The target is a ribonucleoside-diphosphate reductase from Frankiaceae.

Target sequence: MSIERNCLVDATLTRETHTSGGMVRRAPRHRRSVTRAFTVGGAYGFLITSVHADGSLADIHLIMAKQGSTLRGMAETISSAISTGLAHGVPLATFVAQFTGLRFEPSGVTDDPEIPQAMSIIDYVVRRLALDFPPAGGSARGKF

Starting binder: DPGPEEPIKAVAELKKKGYDISHDEYYELMRYAMEIAGEYDPDNEEDLKEFKRKVEEYLKENQ

Folding the sequences together gives this model.
């Protein structure tokens, strides 16, 4: 499940600098995003993704519903760390390779037919991102 | 716990009212809406109105 947001850039607010290994790539304060609601092992949350003008992934936010403060806090922390990495030129594929298959609860059946089971919430998230933002030569999903 | 639909609807209604919501503001609204959603019964009309009012109040106070 996802909801498309079409947020047009109101103005150029900052210079965008894109390099590997050194500089921050900043996205406009108004930008296109998709909110996907999901469940993994009975726990639910939102994965919010936003994109640069070229359709590449800019950042993510992961918000878990009332599974206790630790799960919610850790989900926010990891999504912030991934987003910072992306802004500094870490390829999404690095996070996908590192986090796919991590085992911790909540885990199990998901409501996503393309990923019917997940080993953990982060396993689900990075596999979902890999499908939506494939490596060079692929395209972003059409909902952006 | 109302599930994911009511936070999404509440923020969509604010966009329809003409609020100019940046991506960071959208994230904070969703985070807040999810935080308080458990206090409201989605099948109770008065609860839904209060939930939506609280989300709008949060946006106004934090823009």
């Amino acid at each position: 499940m996802s909801i498309e947001r079409n947020c047009l850039v109101d103005a150029t607010l900052t210079r965008e600098t894109h390099t590997s290994g050194g500089m921050v790539r900043r996205a406009p304060r108004h930008r296109r995003s998709v909110t996907r609601a999901f469940t993994v092992g009975g726990a639910y949350g939102f994965l919010i993704t936003s994109v640069h003008a070229d359709g590449s992934l800019a950042d993510i936010h992961l918000i878990m519903a009332k599974q206790g403060s630790t799960l919610r806090g850790m989900a926010e922390t990891i999504s912030s760390a991934i987003s910072t990495g992306l802004a500094h030129g870490v390829p999404l594929a690095t996070f996908v390779a590192q986090f796919t298959g991590l085992r911790f609860e909540p885990s199990g059946v998901t409501d996503d037919p393309e990923i019917p089971q997940a080993m953990s919430i982060i396993d689900y998230v990075v596999r979902r991102l890999a499908l939506d933002f494939p490596p060079a030569g692929g395209s972003a999903r059409g909902k952006f | 716990d109302p599930g994911p639909e009511e936070p999404i609807k509440a923020v969509a209604e604010l966009k329809k009212k003409g609020y100019d919501i940046s991506h960071d503001e959208y994230y904070e609204l969703m985070r807040y809406a999810m935080e308080i959603a458990g206090e409201y019964d989605p099948d109770n009309e008065e609860d839904l109105k209060e939930f939506k009012r609280k989300v709008e109040e949060y946006l106004k106070e934090n823009q």

All structures and binding outcomes here are computed predictions, not measurements.

Q: How does the binder fare with P7Q in helix 1 and S22T in the loop before helix 2?

A: The modelled interface improves. Gln7 keeps proline's contact with target Phe46, and its amide adds a hydrogen bond to target Tyr44. Thr22 rests against target Arg29 and His30, as serine does. The added bond may explain the gain, but neither swap is tested alone. Both enter the baseline, the best design so far.

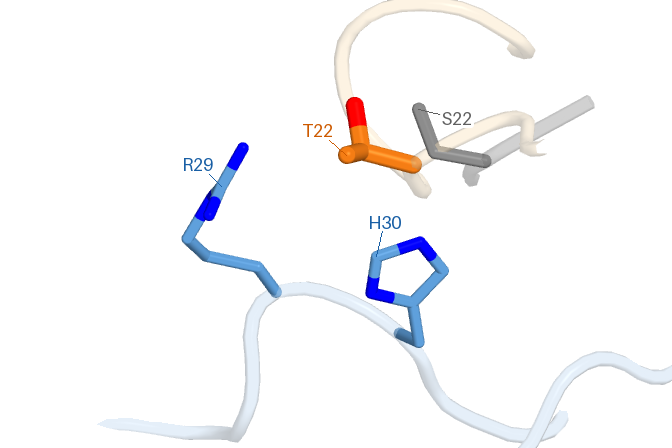
S22T beside target Arg29 and His30, with the old side chain gray, the new one orange and target residues blue. Only one of the repeated predictions is pictured each time, with dashes for its possible hydrogen bonds; some don't hold up in repeat predictions, and the text doesn't count them.

Q: What follows from E35D in helix 2?

A: This swap is predicted to improve binding and is kept. Glu35 only grazes target Arg72, whereas Asp35 forms a salt bridge with it. The shorter side chain seems to place the same charge better, although binder Arg31 loses its backbone hydrogen bond to that arginine.

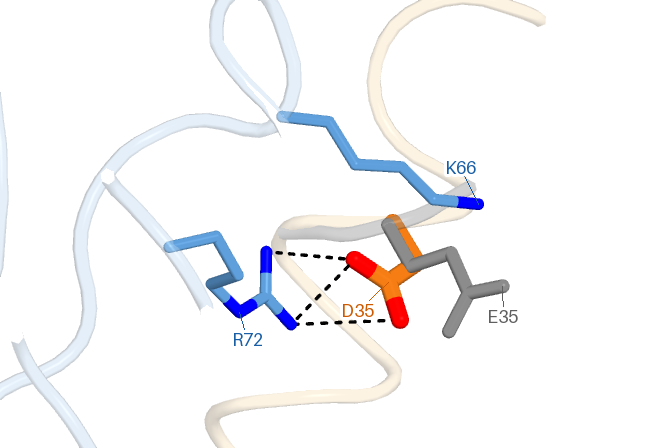
E35D with target Lys66 and Arg72.

Q: What happens with P4A in helix 1 and M30R in helix 2?

A: The pair is predicted to be severely damaging, and no reliable bound arrangement emerges. In the baseline, Pro4 lies against target Tyr44 and Phe46, and Met30 against target Phe46 and Ile48. Forcing a charge onto this hydrophobic patch is probably costly, and losing the proline ring may contribute.

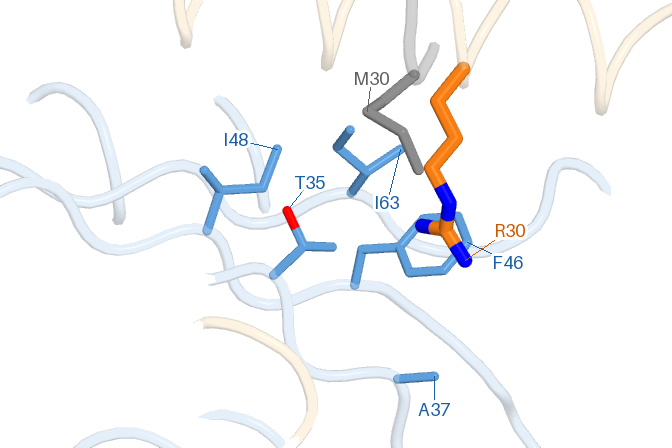
M30R overlaid on the baseline pose, near target Phe46, Ile48 and Ile63.

Q: How does Y26L in helix 2 compare with the baseline?

A: It is predicted to be tolerated, with no clear gain, so Tyr26 stays. Leucine still touches target Ile48 but cannot hydrogen-bond to target Thr35. Binder His23 gains hydrogen bonds to target Ser33 and His61, which may compensate.

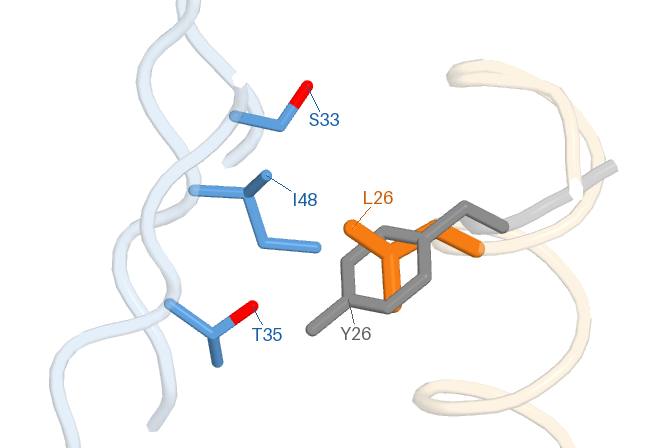
Y26L with target Ser33, Thr35 and Ile48.

Q: What comes of Q7P in helix 1 with I21G in the loop?

A: This candidate comes out far behind in the prediction. Pro7 retains contact with target Phe46 but gives up the hydrogen bond to target Tyr44. Position 21 only brushes target His30 either way, yet neighbouring binder Asp20 loses its hold on that histidine. Glycine may loosen the loop, compounding the loss at position 7.

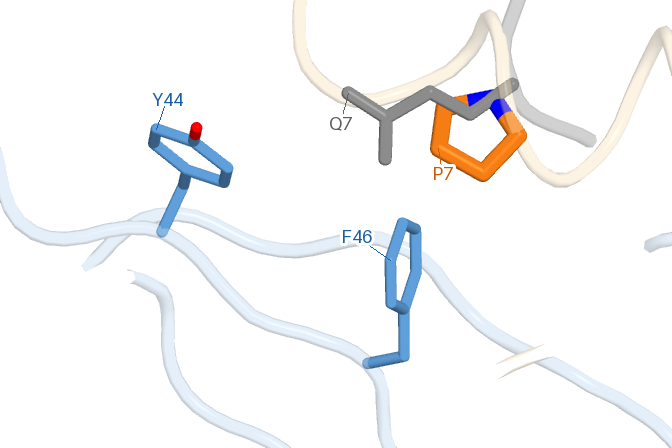
Q7P with target Tyr44 and Phe46.

Q: What is the effect of K9E and K15Y in helix 1, plus G38D in helix 2?

A: Together they are predicted to stabilize the complex, and all three are carried forward. Where glycine makes no lasting contact, Asp38 forms a salt bridge with target Lys66, and the backbone of binder Met34 now bonds to that lysine too. Positions 9 and 15 have no persistent target partner before or after. Asp38 is thus the likeliest contributor, though it is not isolated.

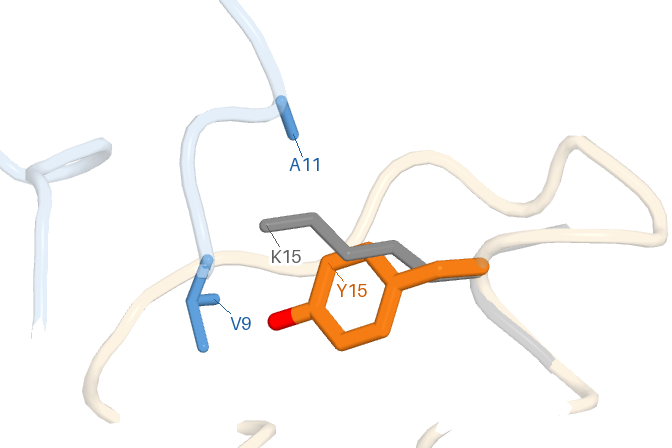
K15Y near target Val9 and Ala11, with the earlier binder overlaid on the new pose.

Q: Where do E5D in helix 1, T22Q in the loop and Y26P in helix 2 lead?

A: They are predicted to impair binding greatly, leaving the binder's placement uncertain. Baseline Glu5 hardly reaches the target, but Thr22 meets target Arg29 and His30, and Tyr26 engages target Cys7, Thr35 and Ile48. Proline lacks both tyrosine's hydroxyl and a backbone NH, so it could remove contacts while distorting the helix.

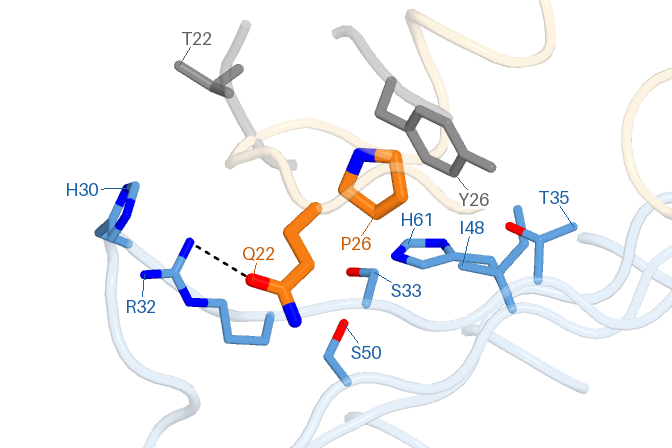
Y26P and T22Q with target His30, Thr35 and Ile48.

Q: How does a candidate with Q7V in helix 1 and M30A and D35W in helix 2 perform?

A: The modelled interface deteriorates sharply, and the binder shifts. Val7 loses glutamine's contacts with target Tyr44 and Phe46. Ala30 scarcely reaches the hydrophobic patch that methionine covers. Trp35 leans on target Arg72, but without aspartate's salt bridge or its hydrogen bonds to target Lys66 and Gln67. Any of these losses could matter.

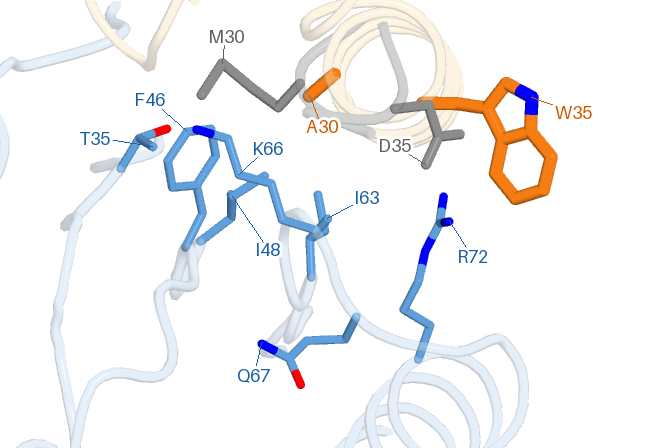
D35W and M30A with target Phe46, Ile48, Gln67 and Arg72.

Q: What about I21K in the loop with Y26K and Y27W in helix 2?

A: The combination is predicted to destabilize the complex severely, and its contacts cannot be assigned with confidence. In the baseline, Ile21 is peripheral, Tyr26 covers target Ile48, and Tyr27 covers target His61 and Ile63. Lysine at 26 may suit its nonpolar neighbour poorly, and tryptophan may be too bulky.

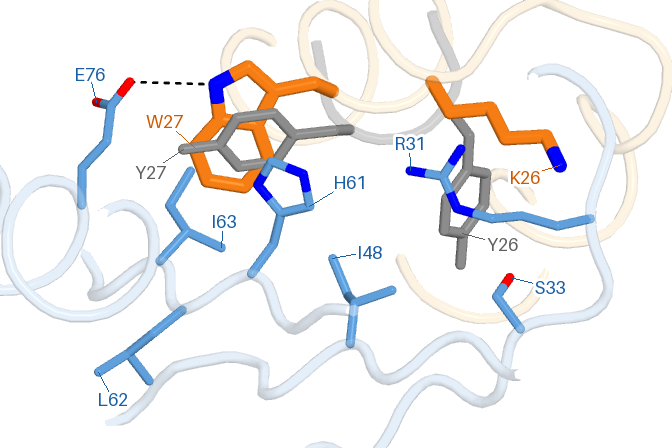
Y27W and Y26K with target Ile48, His61 and Ile63.

Q: What do Y26H and M34H, both in helix 2, do?

A: They come out ahead in the prediction and join the baseline. His26 preserves the hydrogen bond to target Thr35 and contact with Ile48, while trading target Cys7 for Ser33. His34 gives up some of methionine's packing, including against target Phe46, but hydrogen-bonds to target Tyr44 and the Ala65 backbone. Compact rings that both pack and bond appear to suit these partly polar sites, though each swap's share is unknown.

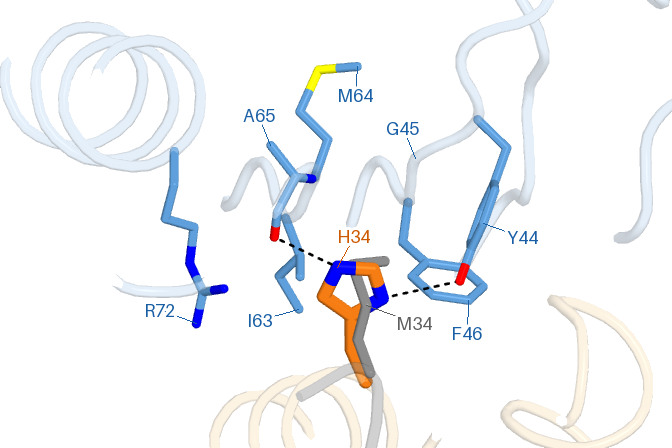
M34H with target Tyr44, Phe46, Ile63 and Ala65.

Q: How does the binder respond to A12I in helix 1?

A: Predicted binding is essentially unchanged, and Ala12 remains. Alanine has no lasting target contact, and the larger isoleucine merely skims target Asn6, apparently too lightly to matter.

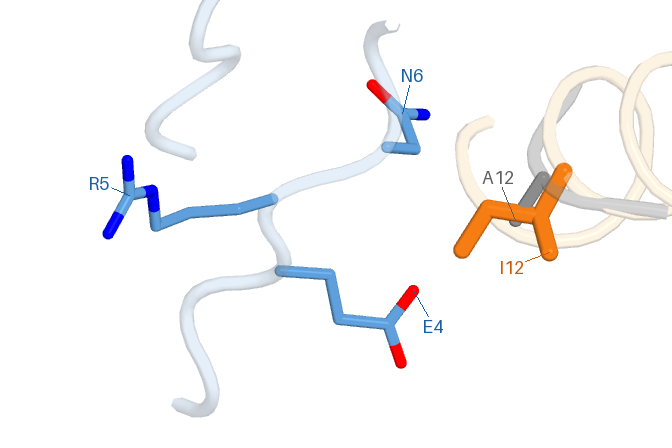
A12I with target Glu4, Arg5 and Asn6.

Q: What results from H23K and Y27R in helix 2?

A: The candidate falls far behind in the prediction, with no dependable binding position. Baseline His23 nestles among target Arg31, Ser33 and Ser50, hydrogen-bonding to Ser33 and Asp59, while binder Tyr27 spans target Ile48, His61 and Ile63. Long, flexible cations probably cannot reproduce the fit of these rings, and target Arg31 may repel them.

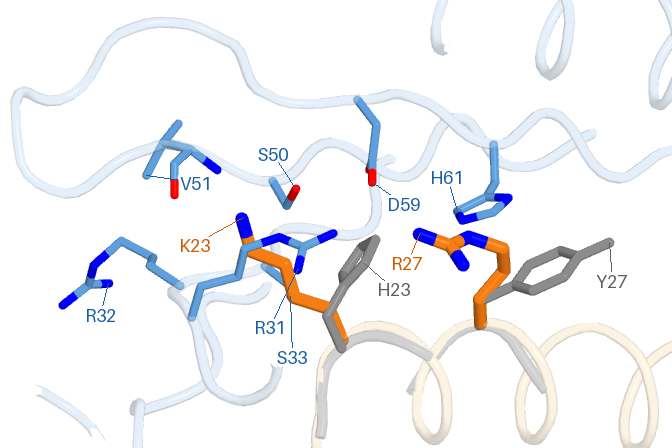
H23K and Y27R overlaid on the baseline pose, near target Arg31, Ser33, Asp59 and His61.

Q: How do H23D and D35I in helix 2 fare?

A: They are predicted to be highly damaging, and the binder again cannot be placed reliably. In the baseline arrangement, Asp23 would bring a negative charge near target Asp59, and Ile35 could not form the salt bridge to target Arg72. Either could account for the decline.

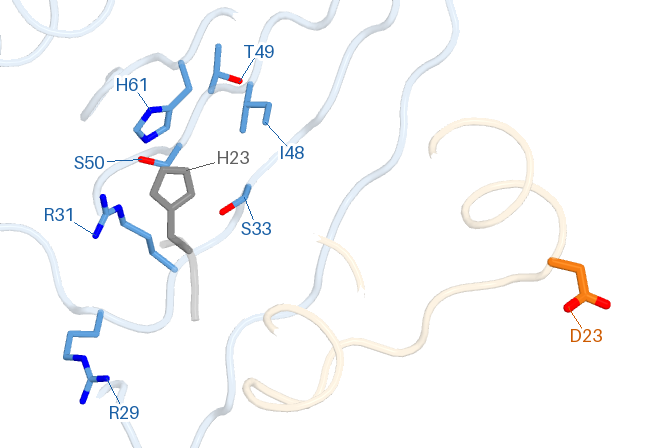
H23D overlaid on the baseline pose, near target Arg29, Arg31, Ser33 and Ser50.

Q: What happens when E9A in helix 1 accompanies Y27R in helix 2?

A: The modelled interface deteriorates, so the baseline stands. Position 9 has no regular target partner in either form. Arg27 still meets target Ile48 and His61 but loses Ile63, suggesting that tyrosine's ring covers this largely nonpolar surface better.

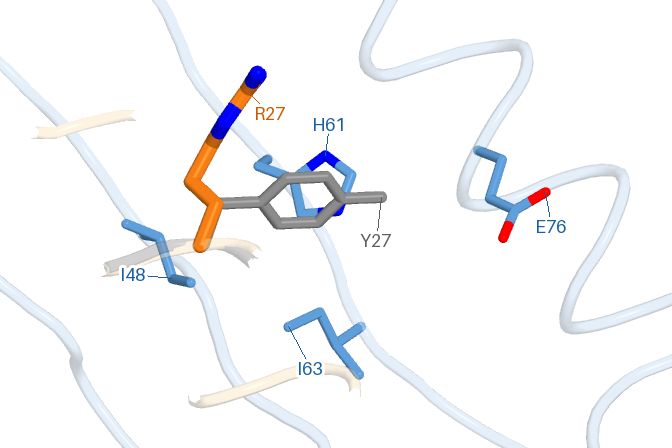
Y27R with target Ile48, His61, Ile63 and Glu76.

Q: What is the effect of D24E in helix 2?

A: The swap comes out about level in the prediction and is not adopted. Asp24 makes no sustained target contact. The longer glutamate hydrogen-bonds to target His61 but also approaches target Asp59, so repulsion may cancel the benefit.

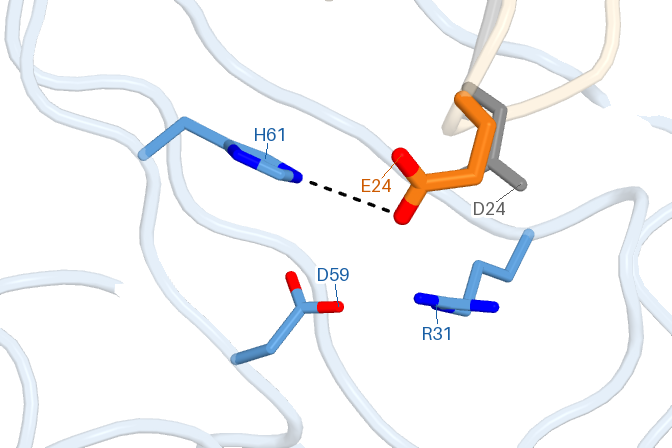
D24E with target Arg31, Asp59 and His61.

Q: What comes of P2D in the N-terminal loop with R31T in helix 2?

A: The pair is predicted to impair binding and is dropped. Asp2 just grazes target Tyr44, where proline has no lasting contact. Thr31 only brushes target Ile63 and Arg72. Removing binder Arg31 from beside the similarly charged Arg72 might be expected to help, so the contacts do not explain this result.

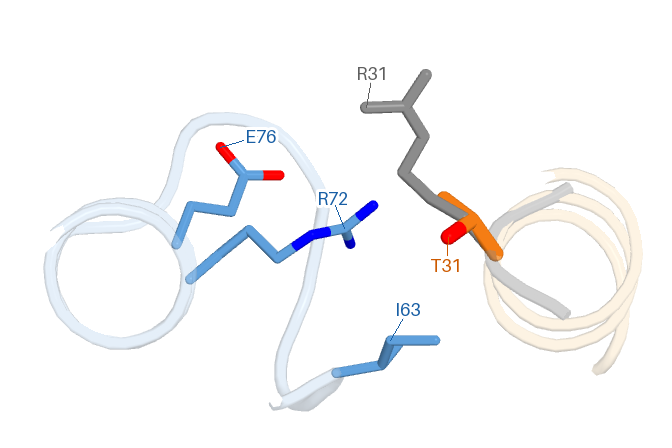
R31T with target Ile63, Arg72 and Glu76.

The best design overall carries P7Q, K9E, K15Y, S22T, Y26H, M34H, E35D and G38D. It comes out far ahead of the start in the prediction, with a confidently modelled interface.

Final binder: DPGPEEQIEAVAELYKKGYDITHDEHYELMRYAHDIADEYDPDNEEDLKEFKRKVEEYLKENQ

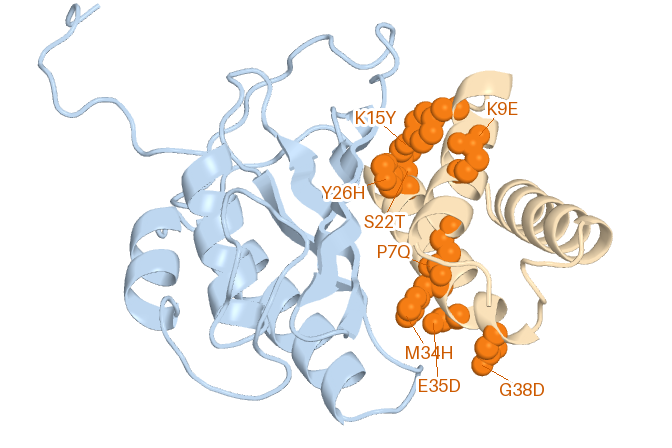
The final complex, with the target pale blue, the binder pale orange and side chains that differ from the start as orange spheres.

The predictions favor a binder whose second helix covers the target's hydrophobic strand residues Phe46, Ile48 and Ile63 with Met30 and Tyr27, supported by Pro4 and Ile8 from helix 1. Around this core, they favor side chains that both pack and hydrogen-bond: His23 at target Ser33 and Asp59, Gln7 and His34 at target Tyr44, and Asp20 at target His30. Binder position 26 accepts histidine, tyrosine or leucine, all of which touch target Ile48. Aspartates at binder positions 35 and 38 complement target Arg72 and Lys66.

What to avoid is less certain, because every setback involves combined swaps. The predictions disfavor candidates that put charged residues at binder positions 23, 26, 27 or 30, shrink Met30, replace Arg31 with threonine, remove the acid at 35, or introduce proline at 26 or glycine at 21.